The starting design was a 120-residue nanobody modelled against a bacterial HicB-like antitoxin domain protein.

Target sequence: MLLNAVIEKDEFGYFACVPALQGCVSQGNSYEEALENIKEAIGLYLESLGAEELAHLANKNAVIVPIEVALNA

Starting nanobody: QVQLVESGGGLVQAGGSLRLSCAASGFTFSRYLLGWYRQAPGKQRELVAAIRPSGIANYADFVEGRFTISRGNAKNTVYLQMNSLSVEDTAVYYCATLGGPRYSSGSSYWGQGTQVTVSS

Folding the sequences together gives this model.
Amino acid sequence: MLLNAVIEKDEFGYFACVPALQGCVSQGNSYEEALENIKEAIGLYLESLGAEELAHLANKNAVIVPIEVALNA
Amino acid sequence: QVQLVESGGGLVQAGGSLRLSCAASGFTFSRYLLGWYRQAPGKQRELVAAIRPSGIANYADFVEGRFTISRGNAKNTVYLQMNSLSVEDTAVYYCATLGGPRYSSGSSYWGQGTQVTVSS
């Protein structure tokens, strides 16, 4: 099963979240650290889910698509 | 040395409220993502809420608007206001760091936990 993580840099380091898993977040001092930390957070999150919840999650297909928009100047 | 100490747990009737506190020391509190986890008997530890250094909060789905996480950077304390409690909220509640420099030492730091018991 594949899940998407979103990692963003801010003034405190790197923040990571998993849109499909409400509340699943982590932080790191580097992109690589935030990536490793969100993987651990995902593991813990999924361990708290029951079989029915996991099956529902596995049946959802999600993509993250960059959308270019024109802004009026 | 990093320490996280939870307090504010106790026995409360269903529909009631509790406010948990987590006193933090040994790190630059204002720079870190902090959160609350809980573990009910026979269950795995699960995320309840997290709060960014900016003050932006994230909540697990089961919270359904009943809990509010906040932080007092001047007091190095993170809070969890729990309202509309039900028996299903009965658990040991843990404060934790959710990543950062301490992760380079190979562990997440957890507090000792505070018991919340909700009676019907």

Residues are numbered sequentially along each chain, not by an antibody scheme. The nanobody lay along the target's Val25–Gly28 strand, pairing the backbone of its CDR3 residues Leu98 and Gly100 with target Gln27. In CDR1, Leu33 rested on this strand and on target Phe15. In CDR2, Arg52 formed salt bridges with target Glu8 and Asp10, and Pro53 met target Phe12. Framework residues Tyr37 and Gln44 leaned against a target helix at Leu44 and Glu47, respectively. All structures, and all gains, losses and neutral effects, were computed rather than measured.

## Mutant 1: L98N and P101L

With L98N and P101L in CDR3, the nanobody was predicted to bind better than the starting design. Position 98 exchanged its backbone pairing with target Gln27 for hydrogen bonds to target Val25 and Ser26, while Leu101 gave up the proline's contact with target Asn29. Framework residues Leu47 and Trp110 gained contacts with target Tyr45 and Leu44, respectively, which may have contributed. This mutant became the current lead.

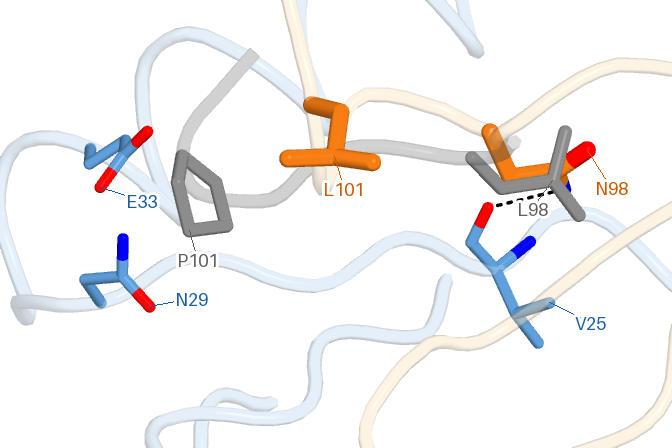
L98N and P101L beside target Val25, Asn29 and Glu33, with old side chains in gray, new ones in orange and target residues in blue. Dashes in these pictures mark polar contacts in a single prediction; the text counts only contacts that most of the models share.

## Mutant 2: L33Y and R102K

The L33Y, R102K mutant was predicted to bind far worse than the current lead and could not be placed reliably on the target. Leu33 had fitted against target Phe15 and Val25–Gln27, where a tyrosine may be too bulky. In CDR3, Arg102 had bonded to target Asn37 and Glu40, so its replacement could also have mattered.

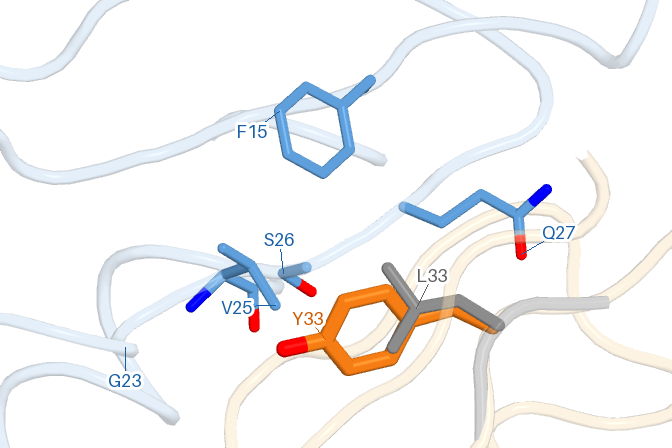
L33Y, overlaid on the earlier pose, with target Phe15, Val25, Ser26 and Gln27.

## Mutant 3: N98L and S108R

Combining the reversion N98L with S108R gave a design predicted to bind better. Leu98 recovered its backbone pairing with target Gln27 and lay against target Val25. Further along CDR3, Ser108 had only grazed target Glu40, whereas the longer, positively charged arginine formed a salt bridge with it. Either gain could explain the result, and both substitutions entered the current lead.

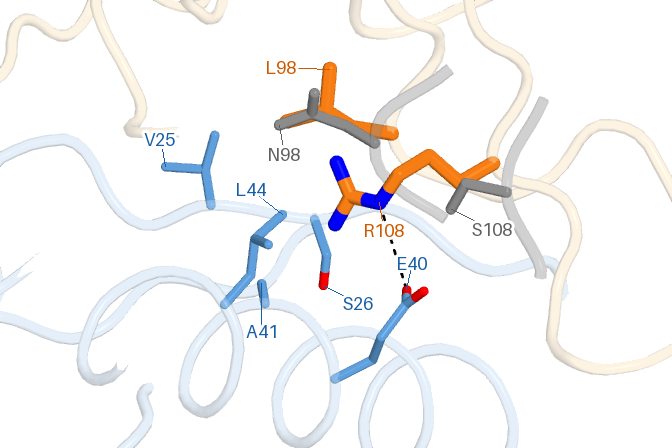
N98L and S108R with target Val25, Ser26, Glu40, Ala41 and Leu44.

## Mutant 4: L33W and P53M

Predicted binding was far worse after L33W and P53M, and no dependable arrangement of the complex emerged. Leu33 had covered target Phe15 and the adjacent strand, and Pro53 had met target Phe12. Tryptophan may have crowded the first site, while methionine removed a ring that probably helped shape CDR2.

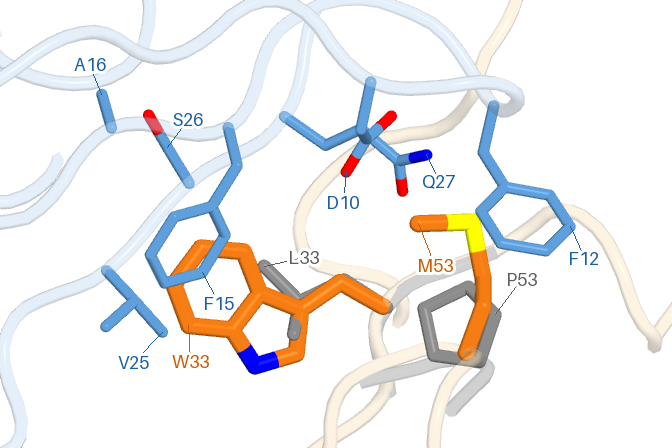
L33W and P53M, overlaid on the earlier pose, near target Phe12, Phe15 and Val25–Gln27.

## Mutant 5: R102D and S104P

The mutant carrying R102D and S104P was predicted to bind worse. Both original CDR3 residues had brushed target Glu33, with Arg102 also near target Asn29, and neither replacement held a steady contact. Such light contacts explained little, although an aspartate near a glutamate, or a proline constraining the loop, could be unfavorable.

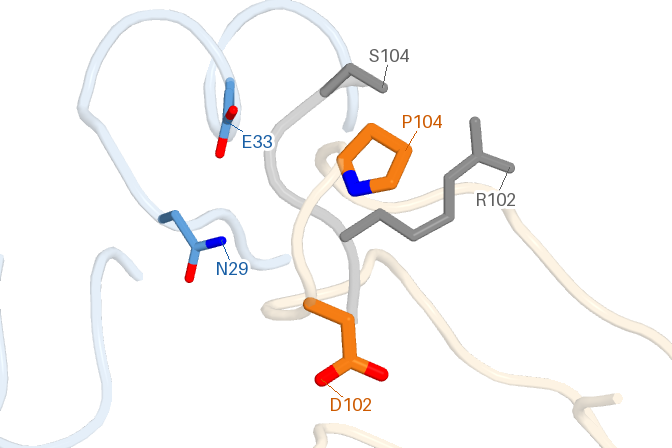
R102D and S104P with target Asn29 and Glu33.

## Mutant 6: P53L and S105D

Together, P53L and S105D left the nanobody predicted to bind far worse, with its position on the target uncertain. Pro53 had sat against target Phe12, whereas Ser105 in CDR3 had scarcely reached target Asn37. Loss of the proline was a plausible cause, as in mutant 4, but the aspartate also added negative charge near an acidic target helix.

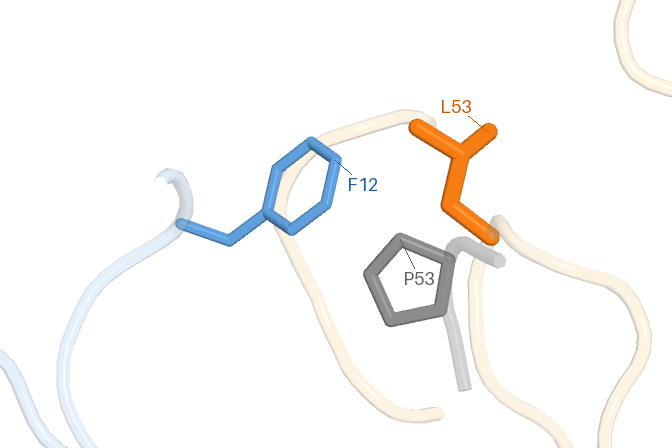
P53L, overlaid on the earlier pose, beside target Phe12.

## Mutant 7: R31H and R108H

Two histidine substitutions, R31H and R108H, made predicted binding worse. In CDR1, His31 kept the contacts with target Phe12 and Gln27 but lost the arginine's hydrogen bond to the backbone of target Glu11. His108 only skimmed target Glu40 and Leu44, without a salt bridge. New contacts from nanobody Ser107 to target Asn37 and Glu40 apparently did not compensate.

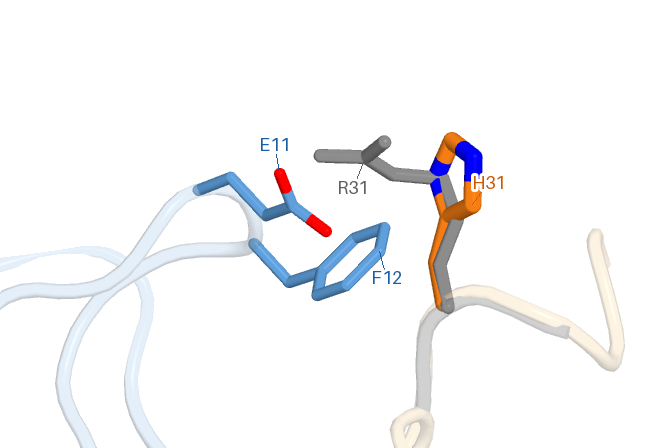
R31H with target Glu11 and Phe12.

## Mutant 8: L33G and G99S

The design with L33G and G99S was predicted to bind far worse and yielded no trustworthy binding geometry. Glycine at position 33 removed the side chain that had covered target Phe15 and Val25, probably leaving a gap. Gly99 in CDR3 had lightly touched target Gln27 and Asn37, and even a serine there might disturb the backbone pairing on either side.

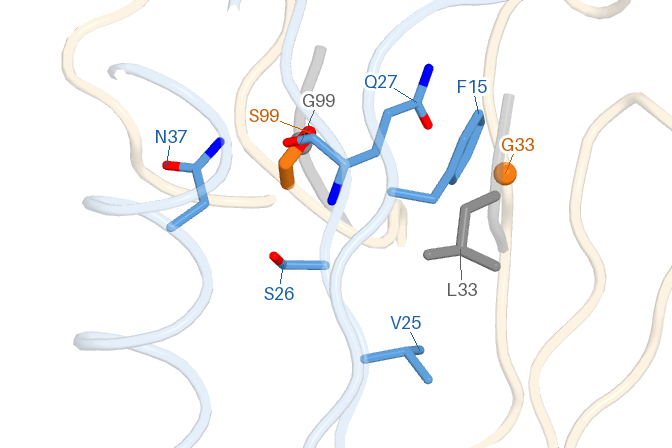
L33G and G99S with target Phe15, Val25–Gln27 and Asn37.

## Mutant 9: R31K and Y59A

After R31K and Y59A, the nanobody was predicted to bind worse. Lys31 retained the backbone hydrogen bond to target Gln27 but lost the contacts with target Glu11 and Phe12, suggesting that charge alone did not replace arginine. Ala59 in CDR2 preserved the backbone hydrogen bond to target Gln22. Elsewhere, nanobody Leu98 lost its contact with target Val25.

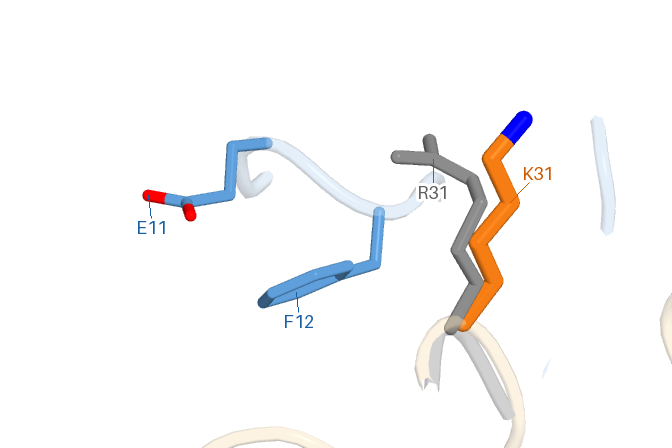
R31K with target Glu11 and Phe12.

## Mutant 10: R52K and L98T

Far worse binding was predicted for R52K with L98T. Lys52 still lay against target Phe15 but formed neither salt bridge to target Glu8 and Asp10, perhaps because it lacks arginine's broad, forked head. Thr98 lost the backbone pairing and only grazed target Val25–Gln27. Two anchoring points were thus disrupted at once, although nanobody Pro53 gained a contact with target Phe15.

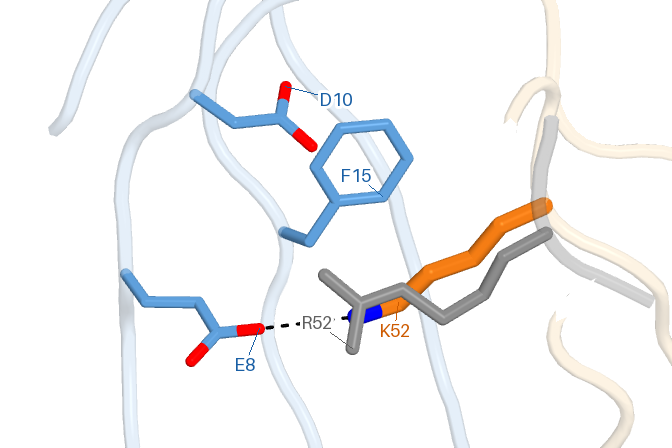
R52K with target Glu8, Asp10 and Phe15.

## Mutant 11: L33T and G100M

The L33T, G100M mutant was predicted to bind far worse, and its placement remained unresolved. Threonine is shorter and more polar than leucine and probably covered target Phe15 and Val25 poorly. Gly100 had made backbone hydrogen bonds to target Gln27 and Asn29, in a conformation that methionine may not tolerate.

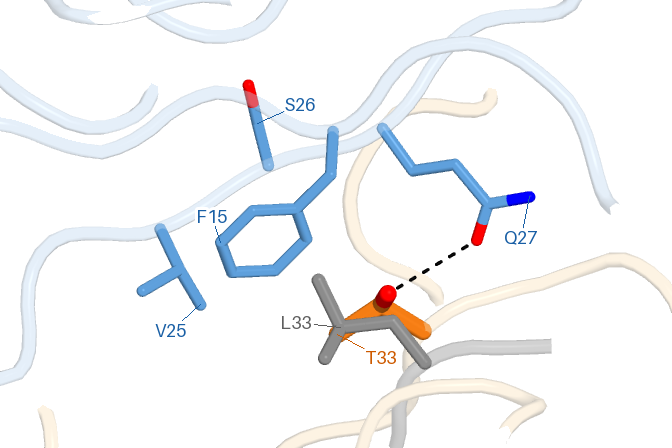
L33T with target Phe15, Val25, Ser26 and Gln27.

## Mutant 12: N58R and S105R

Introducing N58R and S105R produced a nanobody predicted to bind far worse, with no reliable model of the complex. Asn58 in CDR2 had rested on target Val25, a nonpolar spot that may not suit a charged group. Ser105 had made only marginal contact with target Asn37, which gave little clue to its role.

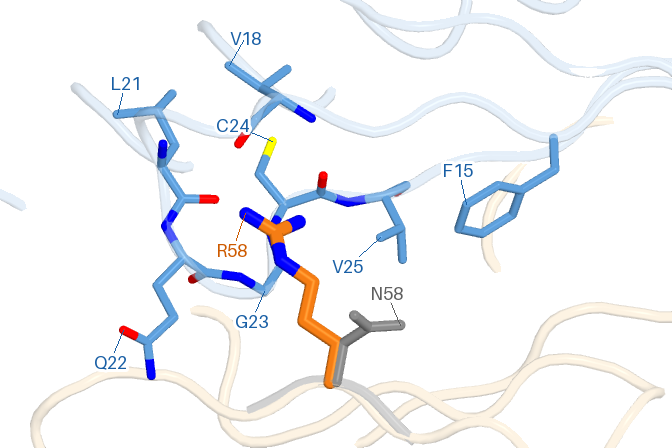
N58R, overlaid on the earlier pose, near target Phe15, Gln22, Gly23 and Val25.

## Mutant 13: Y32F and Y103R

With Y32F and Y103R, predicted binding was essentially unchanged. Like the tyrosines they replaced, Phe32 in CDR1 only brushed target Gln27, and Arg103 in CDR3 only brushed target Asn29 and Glu33. Both positions appeared peripheral, and the current lead was retained.

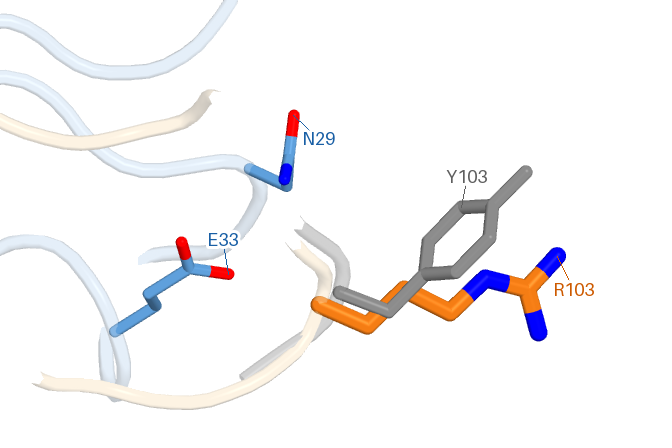
Y103R with target Asn29 and Glu33.

## Mutant 14: S30R and G99H

The pair S30R and G99H gave far worse predicted binding and no well-defined placement. Ser30 in CDR1 had been at the edge of target Phe12, and Gly99 close to target Gln27 and Asn37. As in mutant 8, there may have been no room for a side chain at position 99, although neither mutant isolated that effect.

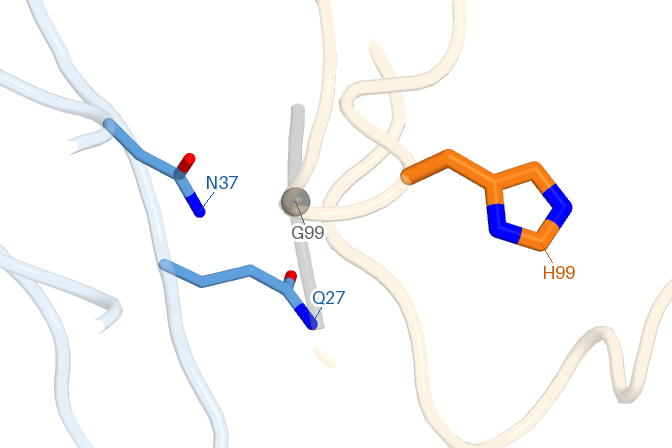
G99H with target Gln27 and Asn37.

## Mutant 15: S104P and R108N

The nanobody bearing S104P and R108N was predicted to bind worse. The short, neutral Asn108 lost the salt bridge to target Glu40 and found no stable partner, a likely contributor. Pro104 merely traded a faint contact with target Glu33 for one with target Glu36, and nanobody Leu98 no longer rested on target Val25.

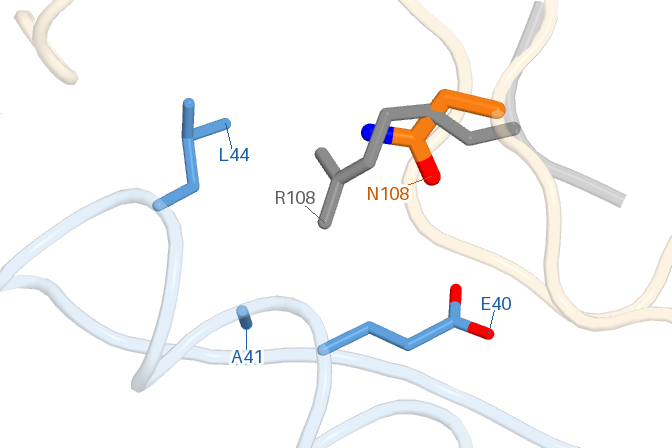
R108N with target Glu40, Ala41 and Leu44.

## Mutant 16: N58Y and R108M

The mutant carrying N58Y and R108M was predicted to bind better. The aromatic Tyr58 kept the contact with target Val25 and extended it to target Phe15. Met108 gave up the salt bridge but settled against the nonpolar Ala41 and Leu44 of the target helix. Nanobody Ser107 gained contacts with target Asn37 and Glu40, while Leu98 lost its contact with target Val25. Added hydrophobic contact at either substituted site may have outweighed the losses, and this mutant became the current lead.

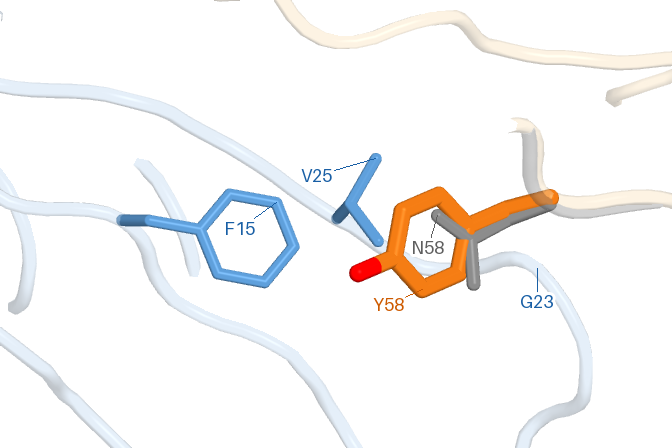
N58Y with target Phe15, Gly23 and Val25.

## Mutant 17: R31K and R52F

Predicted binding was far worse with R31K and R52F, and the complex could not be modelled with confidence. Arg31 had contacted target Phe12 and Gln27, while Arg52 had bridged target Glu8 and Asp10 and lain on target Phe15. Phenylalanine cannot form those salt bridges, which, as in mutant 10, suggested that they were important.

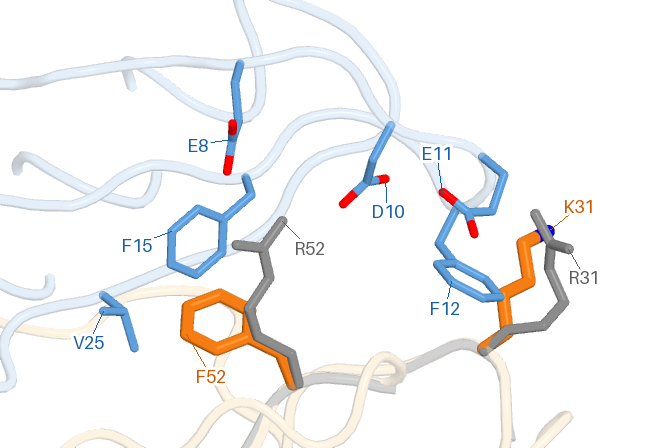
R52F and R31K, overlaid on the earlier pose, with target Glu8, Asp10, Glu11, Phe12 and Phe15.

## The final design and what the target favored

Mutant 16 was the best design overall. It differed from the start by N58Y, P101L and S108M and was predicted to bind far better, with a confidently modelled interface.

Final nanobody: QVQLVESGGGLVQAGGSLRLSCAASGFTFSRYLLGWYRQAPGKQRELVAAIRPSGIAYYADFVEGRFTISRGNAKNTVYLQMNSLSVEDTAVYYCATLGGLRYSSGSMYWGQGTQVTVSS

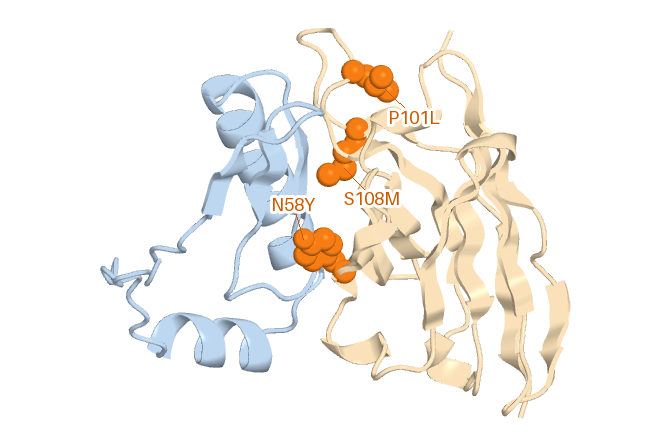
The final complex, with the target in pale blue, the nanobody in pale orange and side chains that differ from the start as orange spheres.

Because substitutions came in pairs, preferences at single positions remain inferences. The predictions favored a nanobody that paired its CDR3 backbone with target Gln27 through Leu98 and Gly100, with Gly99 between them. They favored a medium-sized aliphatic side chain, Leu33, over target Phe15 and Val25, together with Arg52 against target Glu8 and Asp10, and Pro53 and Arg31 beside target Phe12. Around this core, they preferred an aromatic residue at nanobody position 58 and a long side chain at position 108 that engaged the target helix, either arginine at Glu40 or, in the best design, methionine on Ala41 and Leu44. Nanobody Tyr37, Leu47, Ser107 and Trp110 added further contacts along that helix.

The predictions disfavored designs with much larger, smaller or polar residues at nanobody position 33, side chains at 99 or 100, replacements for Arg31, Arg52 or Pro53, arginine at 58, or a residue at 108 that made little contact with the helix.